Target, an addiction module antidote protein of the HigA family from Pseudomonadota: MTMHNPPHPGEFIREVYLKPHGITGRALAGKLGVAPSTLNRVLKGTSGISSEMALRLSKTLGRSPESWMAIQDQYELWQARRTIDLDTVEKIEFDTA

Starting antibody Fv, with VH and VL each numbered sequentially: VH: QVQLVQSGAEVKKPGSSVKVSCKASGGSLRKSFVSWVRQAPGQGLEWMGWIYPKFGDTNYAQKFQGRVIITADESSNTAYMELNSLKSEDTAVYYCAKNSYDDDDDVDVPATETLNIWGQGTMVTVSS VL: DIVLTQTPLSLPVSLGDQASISCRSSQSAENDFGVTLLHWYLQKPGQSPKLLIYKVSNRASGVPDRFSGSGSGTDFTLKISRVEAEDLGVYFCSQTQLPAIVTFGAGTKLELK

A model of the two together, with the target as the first chain:
Amino acid sequence: MTMHNPPHPGEFIREVYLKPHGITGRALAGKLGVAPSTLNRVLKGTSGISSEMALRLSKTLGRSPESWMAIQDQYELWQARRTIDLDTVEKIEFDTA
Amino acid sequence: QVQLVQSGAEVKKPGSSVKVSCKASGGSLRKSFVSWVRQAPGQGLEWMGWIYPKFGDTNYAQKFQGRVIITADESSNTAYMELNSLKSEDTAVYYCAKNSYDDDDDVDVPATETLNIWGQGTMVTVSS
Amino acid sequence: DIVLTQTPLSLPVSLGDQASISCRSSQSAENDFGVTLLHWYLQKPGQSPKLLIYKVSNRASGVPDRFSGSGSGTDFTLKISRVEAEDLGVYFCSQTQLPAIVTFGAGTKLELK
């Protein structure tokens, strides 16, 4: 499924978990067991989330690790669709036999 | 400045469904939690769930899980709450509500989720 | 699984009285990050609820300073120093849990004797 302008995982964390609860990035980094600078890059949108970060986020904030990775994948696919020219990429047909 | 206008009163039979709309004017629903809260006659407030329209993310109170569906249509700036398998105890006024905090994207700026903008309410009566 | 217990359920007053309403949470209202998301709403007769106090003690925009909130842990109080006619109605406390899950108390009706 293609979302229009899906959020970077950092925006999702800020808007759903931090901002409505008055939680700082530094406080979340403490719970995740990561350096504040590592988390800050994710929150600012300059880094994506790794599989390890998805596991940590799942334990601390809930949701499955797969759902955290899916947020990342949706964002990256949308960005790629805006920048990649598929006109030169060929579809091939597979026979049903 | 933001106003939430809900659809009109409904009378429903047990076992049916109802879908209440909540249209915003003077601001967008897209980057906010839109909550639904109900109030049975003479009773208190009961939170049902929210949608964050930009993300399509929802969260439902356990009591309503499996019966409630909250959606949003960005093109019409409208949120919806659908409640299925209606019973007489579902007779209530249904409100939509959201906060009005600033659109500041600064990670270090504290915010607080509150329900400070409310629709006018929609009376849903479930009777045979 | 949070339960907010408000006392009293009905509070008869005369205009000009002080009024005090209690909200007790079944668990600490301070979240794992040290933030207490305990709020107060007023619903006047025939109207939608209106935010009065957020985060224990902060008055919402336009709320008179005769309203004050206090408390910590599980015990919270809303006080009205001099009740006016426009203050009559039902007061609800609420608590927010991650992610944005809301629980309401049963309400306290402030009414004339």

All structures and outcomes here are computed predictions, and none is a laboratory measurement.

## Round 1: VH 55

The VH Phe55Arg variant is predicted to associate with the target far less readily than the starting design, which remains the current lead. In CDR-H2, Phe55 rests against the target's Pro7, Glu11, Phe12, Glu15 and Val16. With arginine there, no reliable pose emerges, so there are no new contacts to compare. The nearby glutamates might seem to invite a positive charge, but the ring probably matters for covering the nonpolar surface of Pro7, Phe12 and Val16.

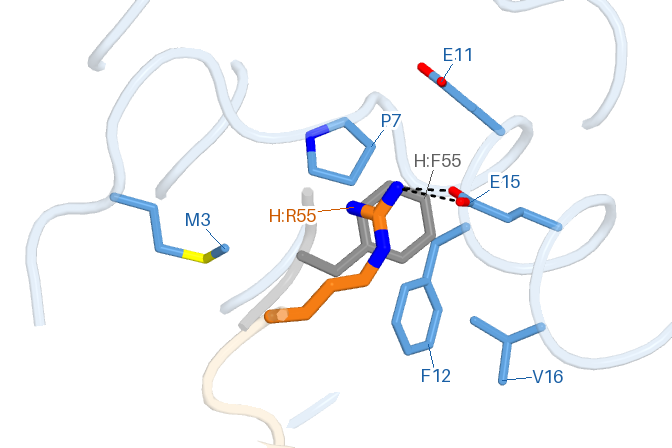
VH Phe55Arg beside the target's Met3, Pro7, Glu11, Phe12, Glu15 and Val16, with the old side chain gray, the new one orange and target residues blue. In every panel, a dashed line is a polar contact in that particular model; the text goes by what most predictions agree on, which may be fewer bonds.

## Round 2: VL 35

For VL Val35His, modelled binding is weaker than that of the current lead. The CDR-L1 valine only grazes the target's His21 and Gly22, whereas histidine hydrogen-bonds to the His21 backbone and lies against Gly22. VH Lys54 also gains a salt bridge to the target's Glu15. CDR-H3, however, gives up the packing of VH Val107 on the target's Arg14 and Leu43, and of VH Ala111 on its Lys19. Those losses may outweigh the new polar contacts.

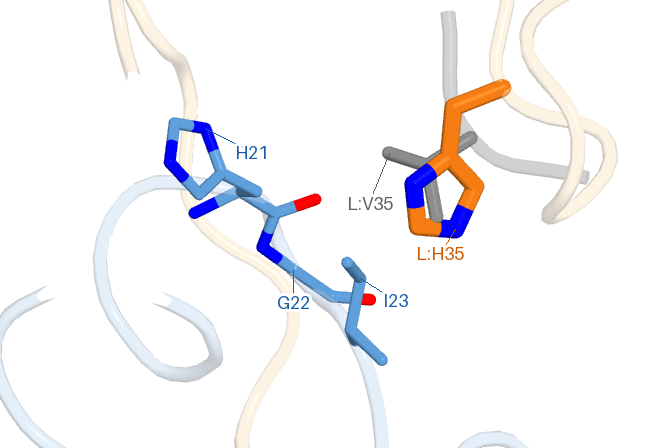
VL Val35His with the target's His21, Gly22 and Ile23.

## Round 3: VL 96

VL Thr96Ile improves predicted binding and becomes the current lead. This CDR-L3 position makes only glancing contact with the target's His21, before and after the swap. The new interaction is on the other chain, a salt bridge from VH Asp103 to the target's Lys19. Isoleucine keeps threonine's branched shape while replacing the hydroxyl with hydrocarbon, so it may settle the surrounding loops, though that is an inference.

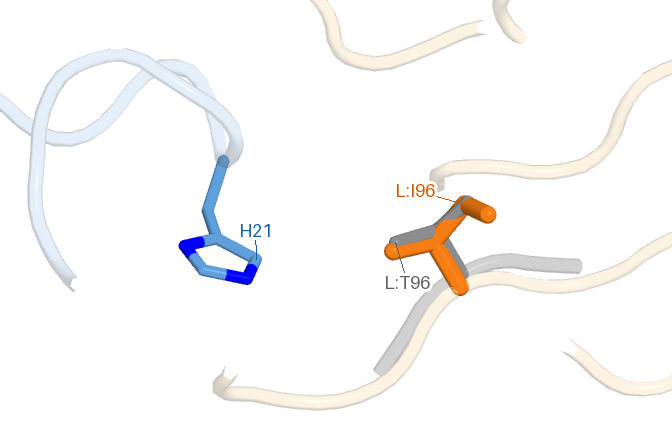
VL Thr96Ile near the target's His21.

## Round 4: VL 97

The VL Gln97Val variant is expected to be a worse binder than the current lead and is set aside. Glutamine and valine both just brush the target's His21 from CDR-L3, and nothing changes elsewhere in the interface. The contacts do not explain this result.

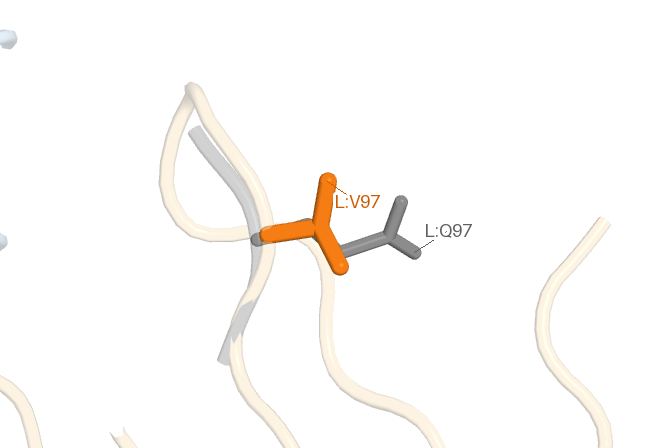
VL Gln97Val, with no target residue close enough to draw.

## Round 5: VH 54 and 101

Predicted binding by VH Lys54Arg/Tyr101Phe surpasses that of the current lead, and both swaps are carried forward. Lys54 in CDR-H2 forms a salt bridge with the target's Glu11. Arginine keeps it, adds a hydrogen bond to the backbone of the target's Asn5, and packs against its Pro7. A broad guanidinium group is well suited to serving an acid and a backbone carbonyl at once.

In CDR-H3, VH 101 has no consistent target contact in this comparison, as either tyrosine or phenylalanine. The visible gains are at VH 54, but the paired change cannot establish which swap is responsible.

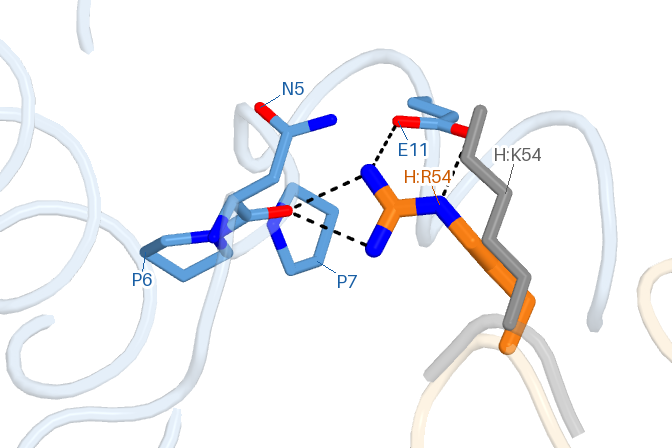
VH Lys54Arg with the target's Asn5, Pro6, Pro7 and Glu11.

## Round 6: VH 54 and VL 99

The variant carrying VH Arg54Lys/VL Pro99Glu is predicted to associate far less readily than the current lead, so neither swap stays. Lysine retains the salt bridge to the target's Glu11 but loses the Asn5 and Pro7 contacts. In CDR-L3, glutamate preserves proline's packing on the target's Tyr17, adding a hydrogen bond to it and a salt bridge to Arg63. VL Leu98 meanwhile trades the target's Ile23 for Tyr17.

Losing arginine's reach, losing proline's rigidity and stripping water from a new charge could each be costly, and this round cannot separate them.

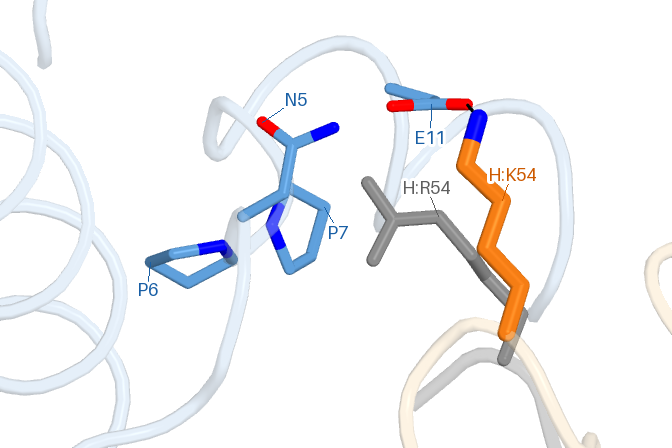
VH Arg54Lys with the target's Asn5, Pro6, Pro7 and Glu11.

## Round 7: VH 52

With VH Tyr52Asn, computed binding is far weaker than that of the current lead. The CDR-H2 tyrosine both hydrogen-bonds to the target's Glu15 and packs against it. The asparagine variant yields no dependable pose. Asparagine can also donate hydrogen bonds, but it is probably too short to reach this acid and has no ring to lay against it.

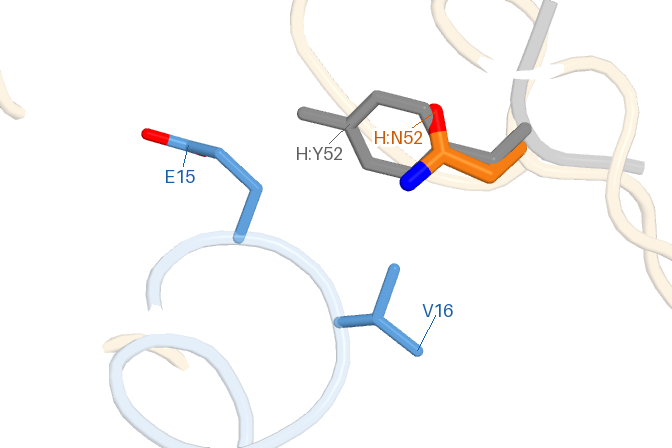
VH Tyr52Asn laid onto the earlier design's pose, beside the target's Glu15 and Val16.

## Round 8: VL 98

VL Leu98Tyr greatly weakens predicted binding and is dropped. Leucine in CDR-L3 sits against the target's His21 and Ile23. Tyrosine keeps His21 but leaves Ile23, reaching Tyr17 and Leu61 and hydrogen-bonding to the Leu61 backbone.

VH Val107 and VL Val35 gain contacts with the target's Gly25 and Gly22, respectively. Yet VL Pro99 loses the target's Tyr17, and VH Asp57 loses its packing on Phe12. The larger ring appears to disturb a fit that leucine accommodates.

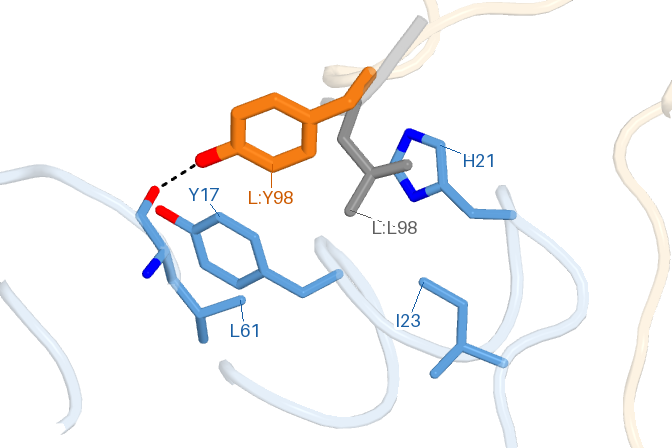
VL Leu98Tyr among the target's Tyr17, His21, Ile23 and Leu61.

## Round 9: VH 57

Against this target, the VH Asp57Phe variant is modelled as a worse binder than the current lead. The CDR-H2 aspartate packs on the target's Phe12 and forms a salt bridge with Arg63. Phenylalanine touches both residues but cannot pair with the charge. That suggests the acid is worth more here than additional nonpolar surface.

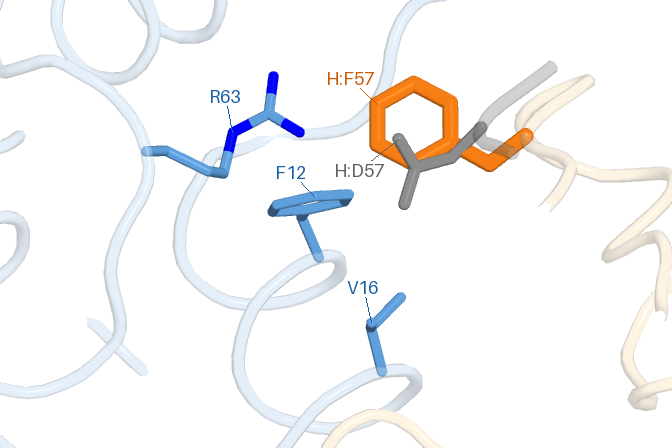
VH Asp57Phe with the target's Phe12, Val16 and Arg63.

## Round 10: VL 31

Predicted binding by the VL Asn31Tyr variant trails that of the current lead. Asparagine in CDR-L1 lightly touches the target's His21, and tyrosine finds no stable contact. Next door, VL Asp32 exchanges its backbone hydrogen bond to the target's Lys31 for a salt bridge, while VL Phe33 loses the target's Leu28. The bulky ring may shift the loop enough to loosen that packing.

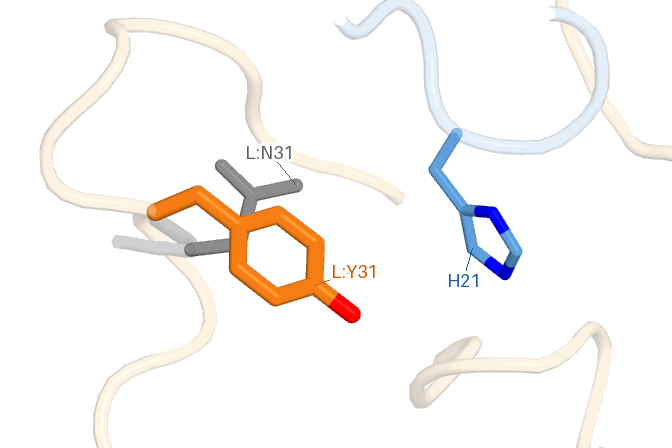
VL Asn31Tyr near the target's His21.

## Round 11: VH 111 and VL 33

The VH Ala111Val/VL Phe33Leu variant is expected to associate far less readily than the current lead, and both swaps are discarded. In CDR-H3, valine keeps alanine's packing on the target's Lys19, but the backbone hydrogen bond moves from Gly22 to Lys19. In CDR-L1, Phe33 spans the target's Ile23, Ala27, Leu28 and Lys31, while leucine reaches only Ile23 and Ala27.

VL Asp32 also loses its bond to the target's Lys31, and VL Leu98 shifts from Ile23 to Tyr17, although VL Asn31 gains a bond to the His21 backbone. Reduced coverage of the nonpolar patch is a plausible cause, but the VH swap may contribute too.

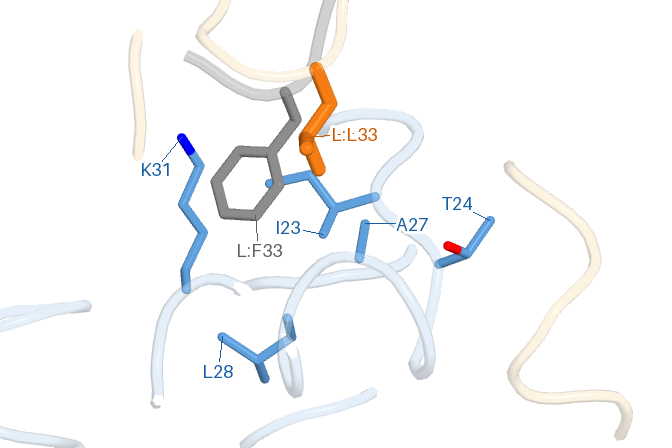
VL Phe33Leu with the target's Ile23, Thr24, Ala27, Leu28 and Lys31.

## Round 12: VH 103

For VH Asp103Tyr, modelled binding is on par with that of the current lead, which stays unchanged. By now this CDR-H3 aspartate only skims the target's Lys19, and tyrosine makes no lasting contact. The salt bridge seen in round 3 therefore seems unimportant in this background.

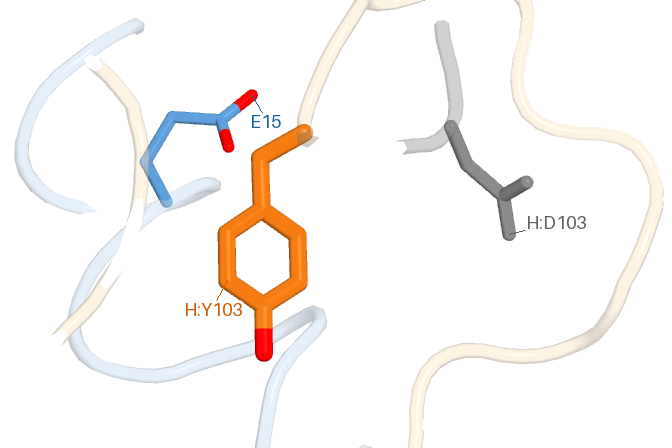
VH Asp103Tyr near the target's Glu15, with the old binder laid onto the new pose.

## Round 13: VH 55

VH Phe55Ser sharply weakens predicted binding and is not kept. Serine still touches the target's Pro7 and Phe12 but loses Glu11, Glu15 and Val16. Its neighbours adjust: VH Tyr52 moves its hydrogen bond from the target's Glu15 to Glu11 and packs on Val16, while VH Arg54 packs on Glu11. Since both a small polar residue and a long charged one fare badly here, the site appears to need a broad hydrophobic side chain.

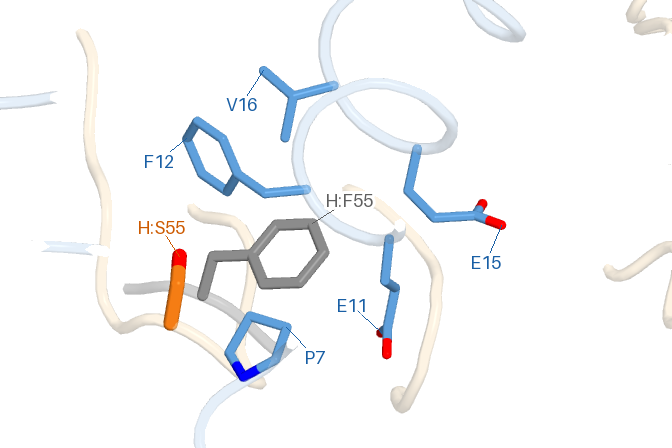
VH Phe55Ser with the target's Pro7, Glu11, Phe12, Glu15 and Val16.

## Round 14: VH 99

The VH Asn99Arg variant is computed to be a better binder than the current lead and takes its place. Neither residue, at the base of CDR-H3, holds a contact with the target, and no other contacts change. Arginine might influence the shape of this aspartate-rich loop, but the interface offers no explanation.

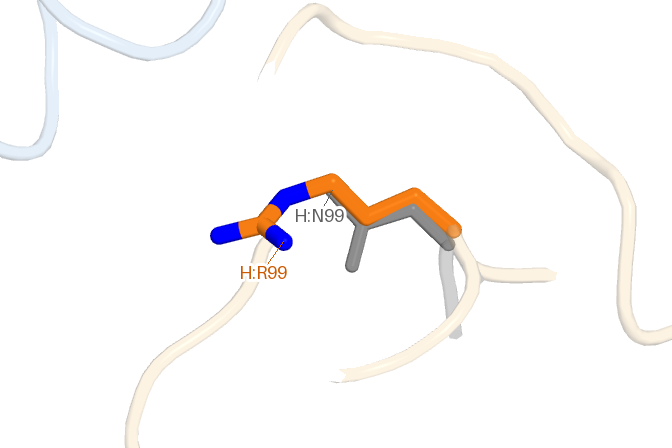
VH Asn99Arg, with no target residue near enough to draw.

## Round 15: VH 56 and VL 35

Predicted binding by VH Gly56Arg/VL Val35Ile resembles that of the current lead, and neither swap is adopted. Arginine in CDR-H2 reaches the target's Met3, where glycine has no steady contact. Isoleucine in CDR-L1 packs on the target's Gly22 and Ile23, where valine only grazes His21 and Gly22. These added contacts may be worth little, or one swap may offset the other.

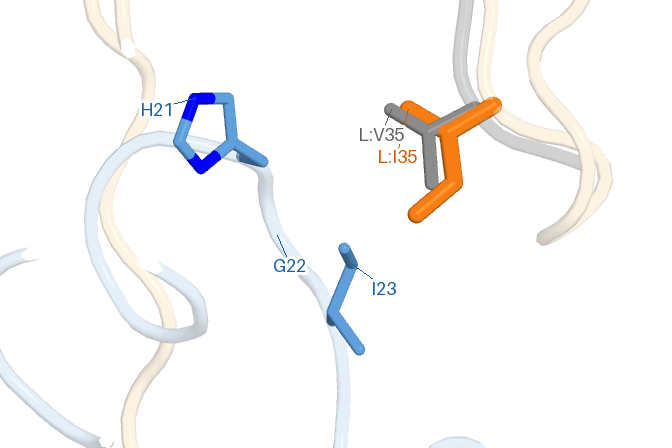
VL Val35Ile with the target's His21, Gly22 and Ile23.

## Round 16: VL 100

The VL Ala100Asp variant is predicted to associate about as readily as the current lead, which is retained. Alanine in CDR-L3 hydrogen-bonds to the target's His21 through its backbone, and aspartate also bonds to His21. VH Phe101 gains packing on the target's Lys19 and Pro20, and VH Asp102 gains a backbone bond to Lys19. In exchange, VH Glu113 loses the target's Pro20 and VL Pro99 loses Tyr17. The gains and losses seem to balance.

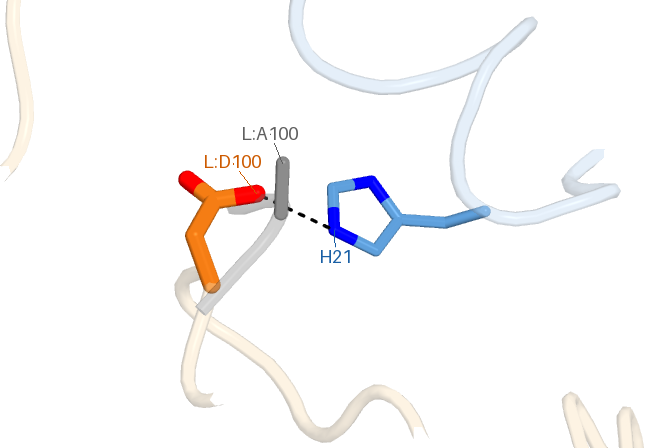
VL Ala100Asp beside the target's His21.

## Round 17: VH 54

With VH Arg54Trp, modelled binding is far weaker than that of the current lead. Tryptophan preserves the hydrogen bond to the target's Asn5 backbone and the packing on Pro7, but it can only lie against Glu11, without a salt bridge. VH Phe55 also loses its contact with that glutamate. Positive charge probably matters here, and the rigid indole may crowd its neighbour.

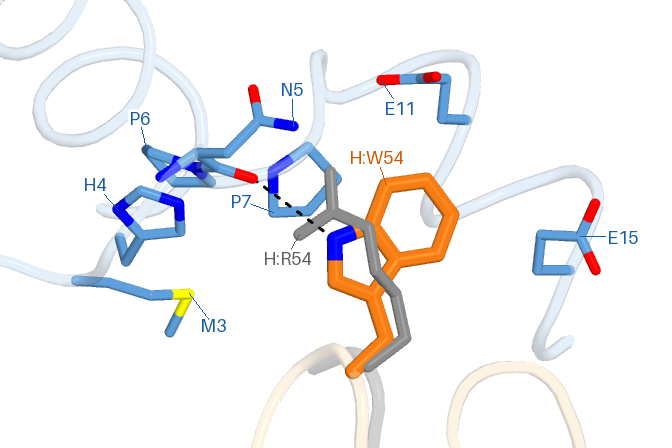
VH Arg54Trp with the target's Met3, His4, Asn5, Pro6, Pro7, Glu11 and Glu15.

## The resulting design

The best design overall is the round 14 lead, carrying VH Lys54Arg/Tyr101Phe/Asn99Arg and VL Thr96Ile. It has a confidently modelled interface and is predicted to bind far better than the starting design.

Its sequence: VH: QVQLVQSGAEVKKPGSSVKVSCKASGGSLRKSFVSWVRQAPGQGLEWMGWIYPRFGDTNYAQKFQGRVIITADESSNTAYMELNSLKSEDTAVYYCAKRSFDDDDDVDVPATETLNIWGQGTMVTVSS VL: DIVLTQTPLSLPVSLGDQASISCRSSQSAENDFGVTLLHWYLQKPGQSPKLLIYKVSNRASGVPDRFSGSGSGTDFTLKISRVEAEDLGVYFCSQIQLPAIVTFGAGTKLELK

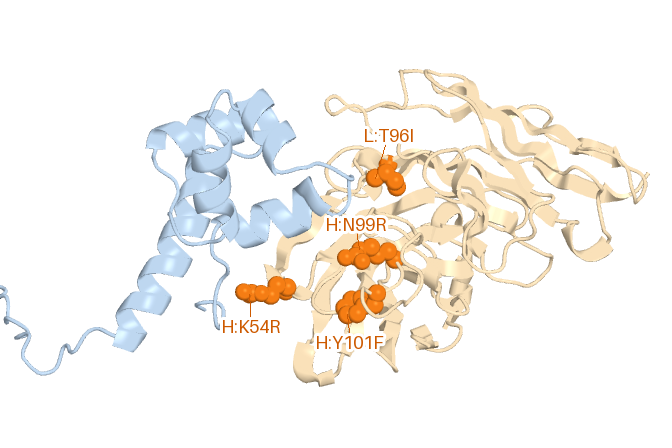
The whole final complex, with the target pale blue, the binder pale orange and side chains that differ from the start as orange spheres.

## What this target wants

The predictions favor a CDR-H2 that combines aromatic packing with matched charges. VH Phe55 covers the target's surface around Pro7, Phe12 and Val16, VH Tyr52 reaches Glu15, and the acid at VH 57 pairs with Arg63. VH 54 favors a positive residue facing the target's Glu11. Arginine also reaches Asn5 and Pro7, although its advantage over lysine is never tested alone. VH Phe33 and Glu113 add contacts around the target's Pro20.

On VL, the favored arrangement has Phe33 spread across the target's Ile23, Ala27, Leu28 and Lys31, Leu98 against His21 and Ile23, and Pro99 on Tyr17. The evidence for VL Phe33 and Pro99 comes from paired swaps. VL Leu37 and the backbone of VL Ala100 also hold the target's His21. Isoleucine at VL 96 and arginine at VH 99 are favored despite little or no direct contact.

The predictions argue against replacing the CDR-H2 aromatics with polar residues, removing the charges at VH 54 or 57, placing tyrosine at VL 31 or 98, or using histidine at VL 35 or valine at VL 97. New hydrogen bonds and salt bridges tend not to pay when they come with a loss of existing packing.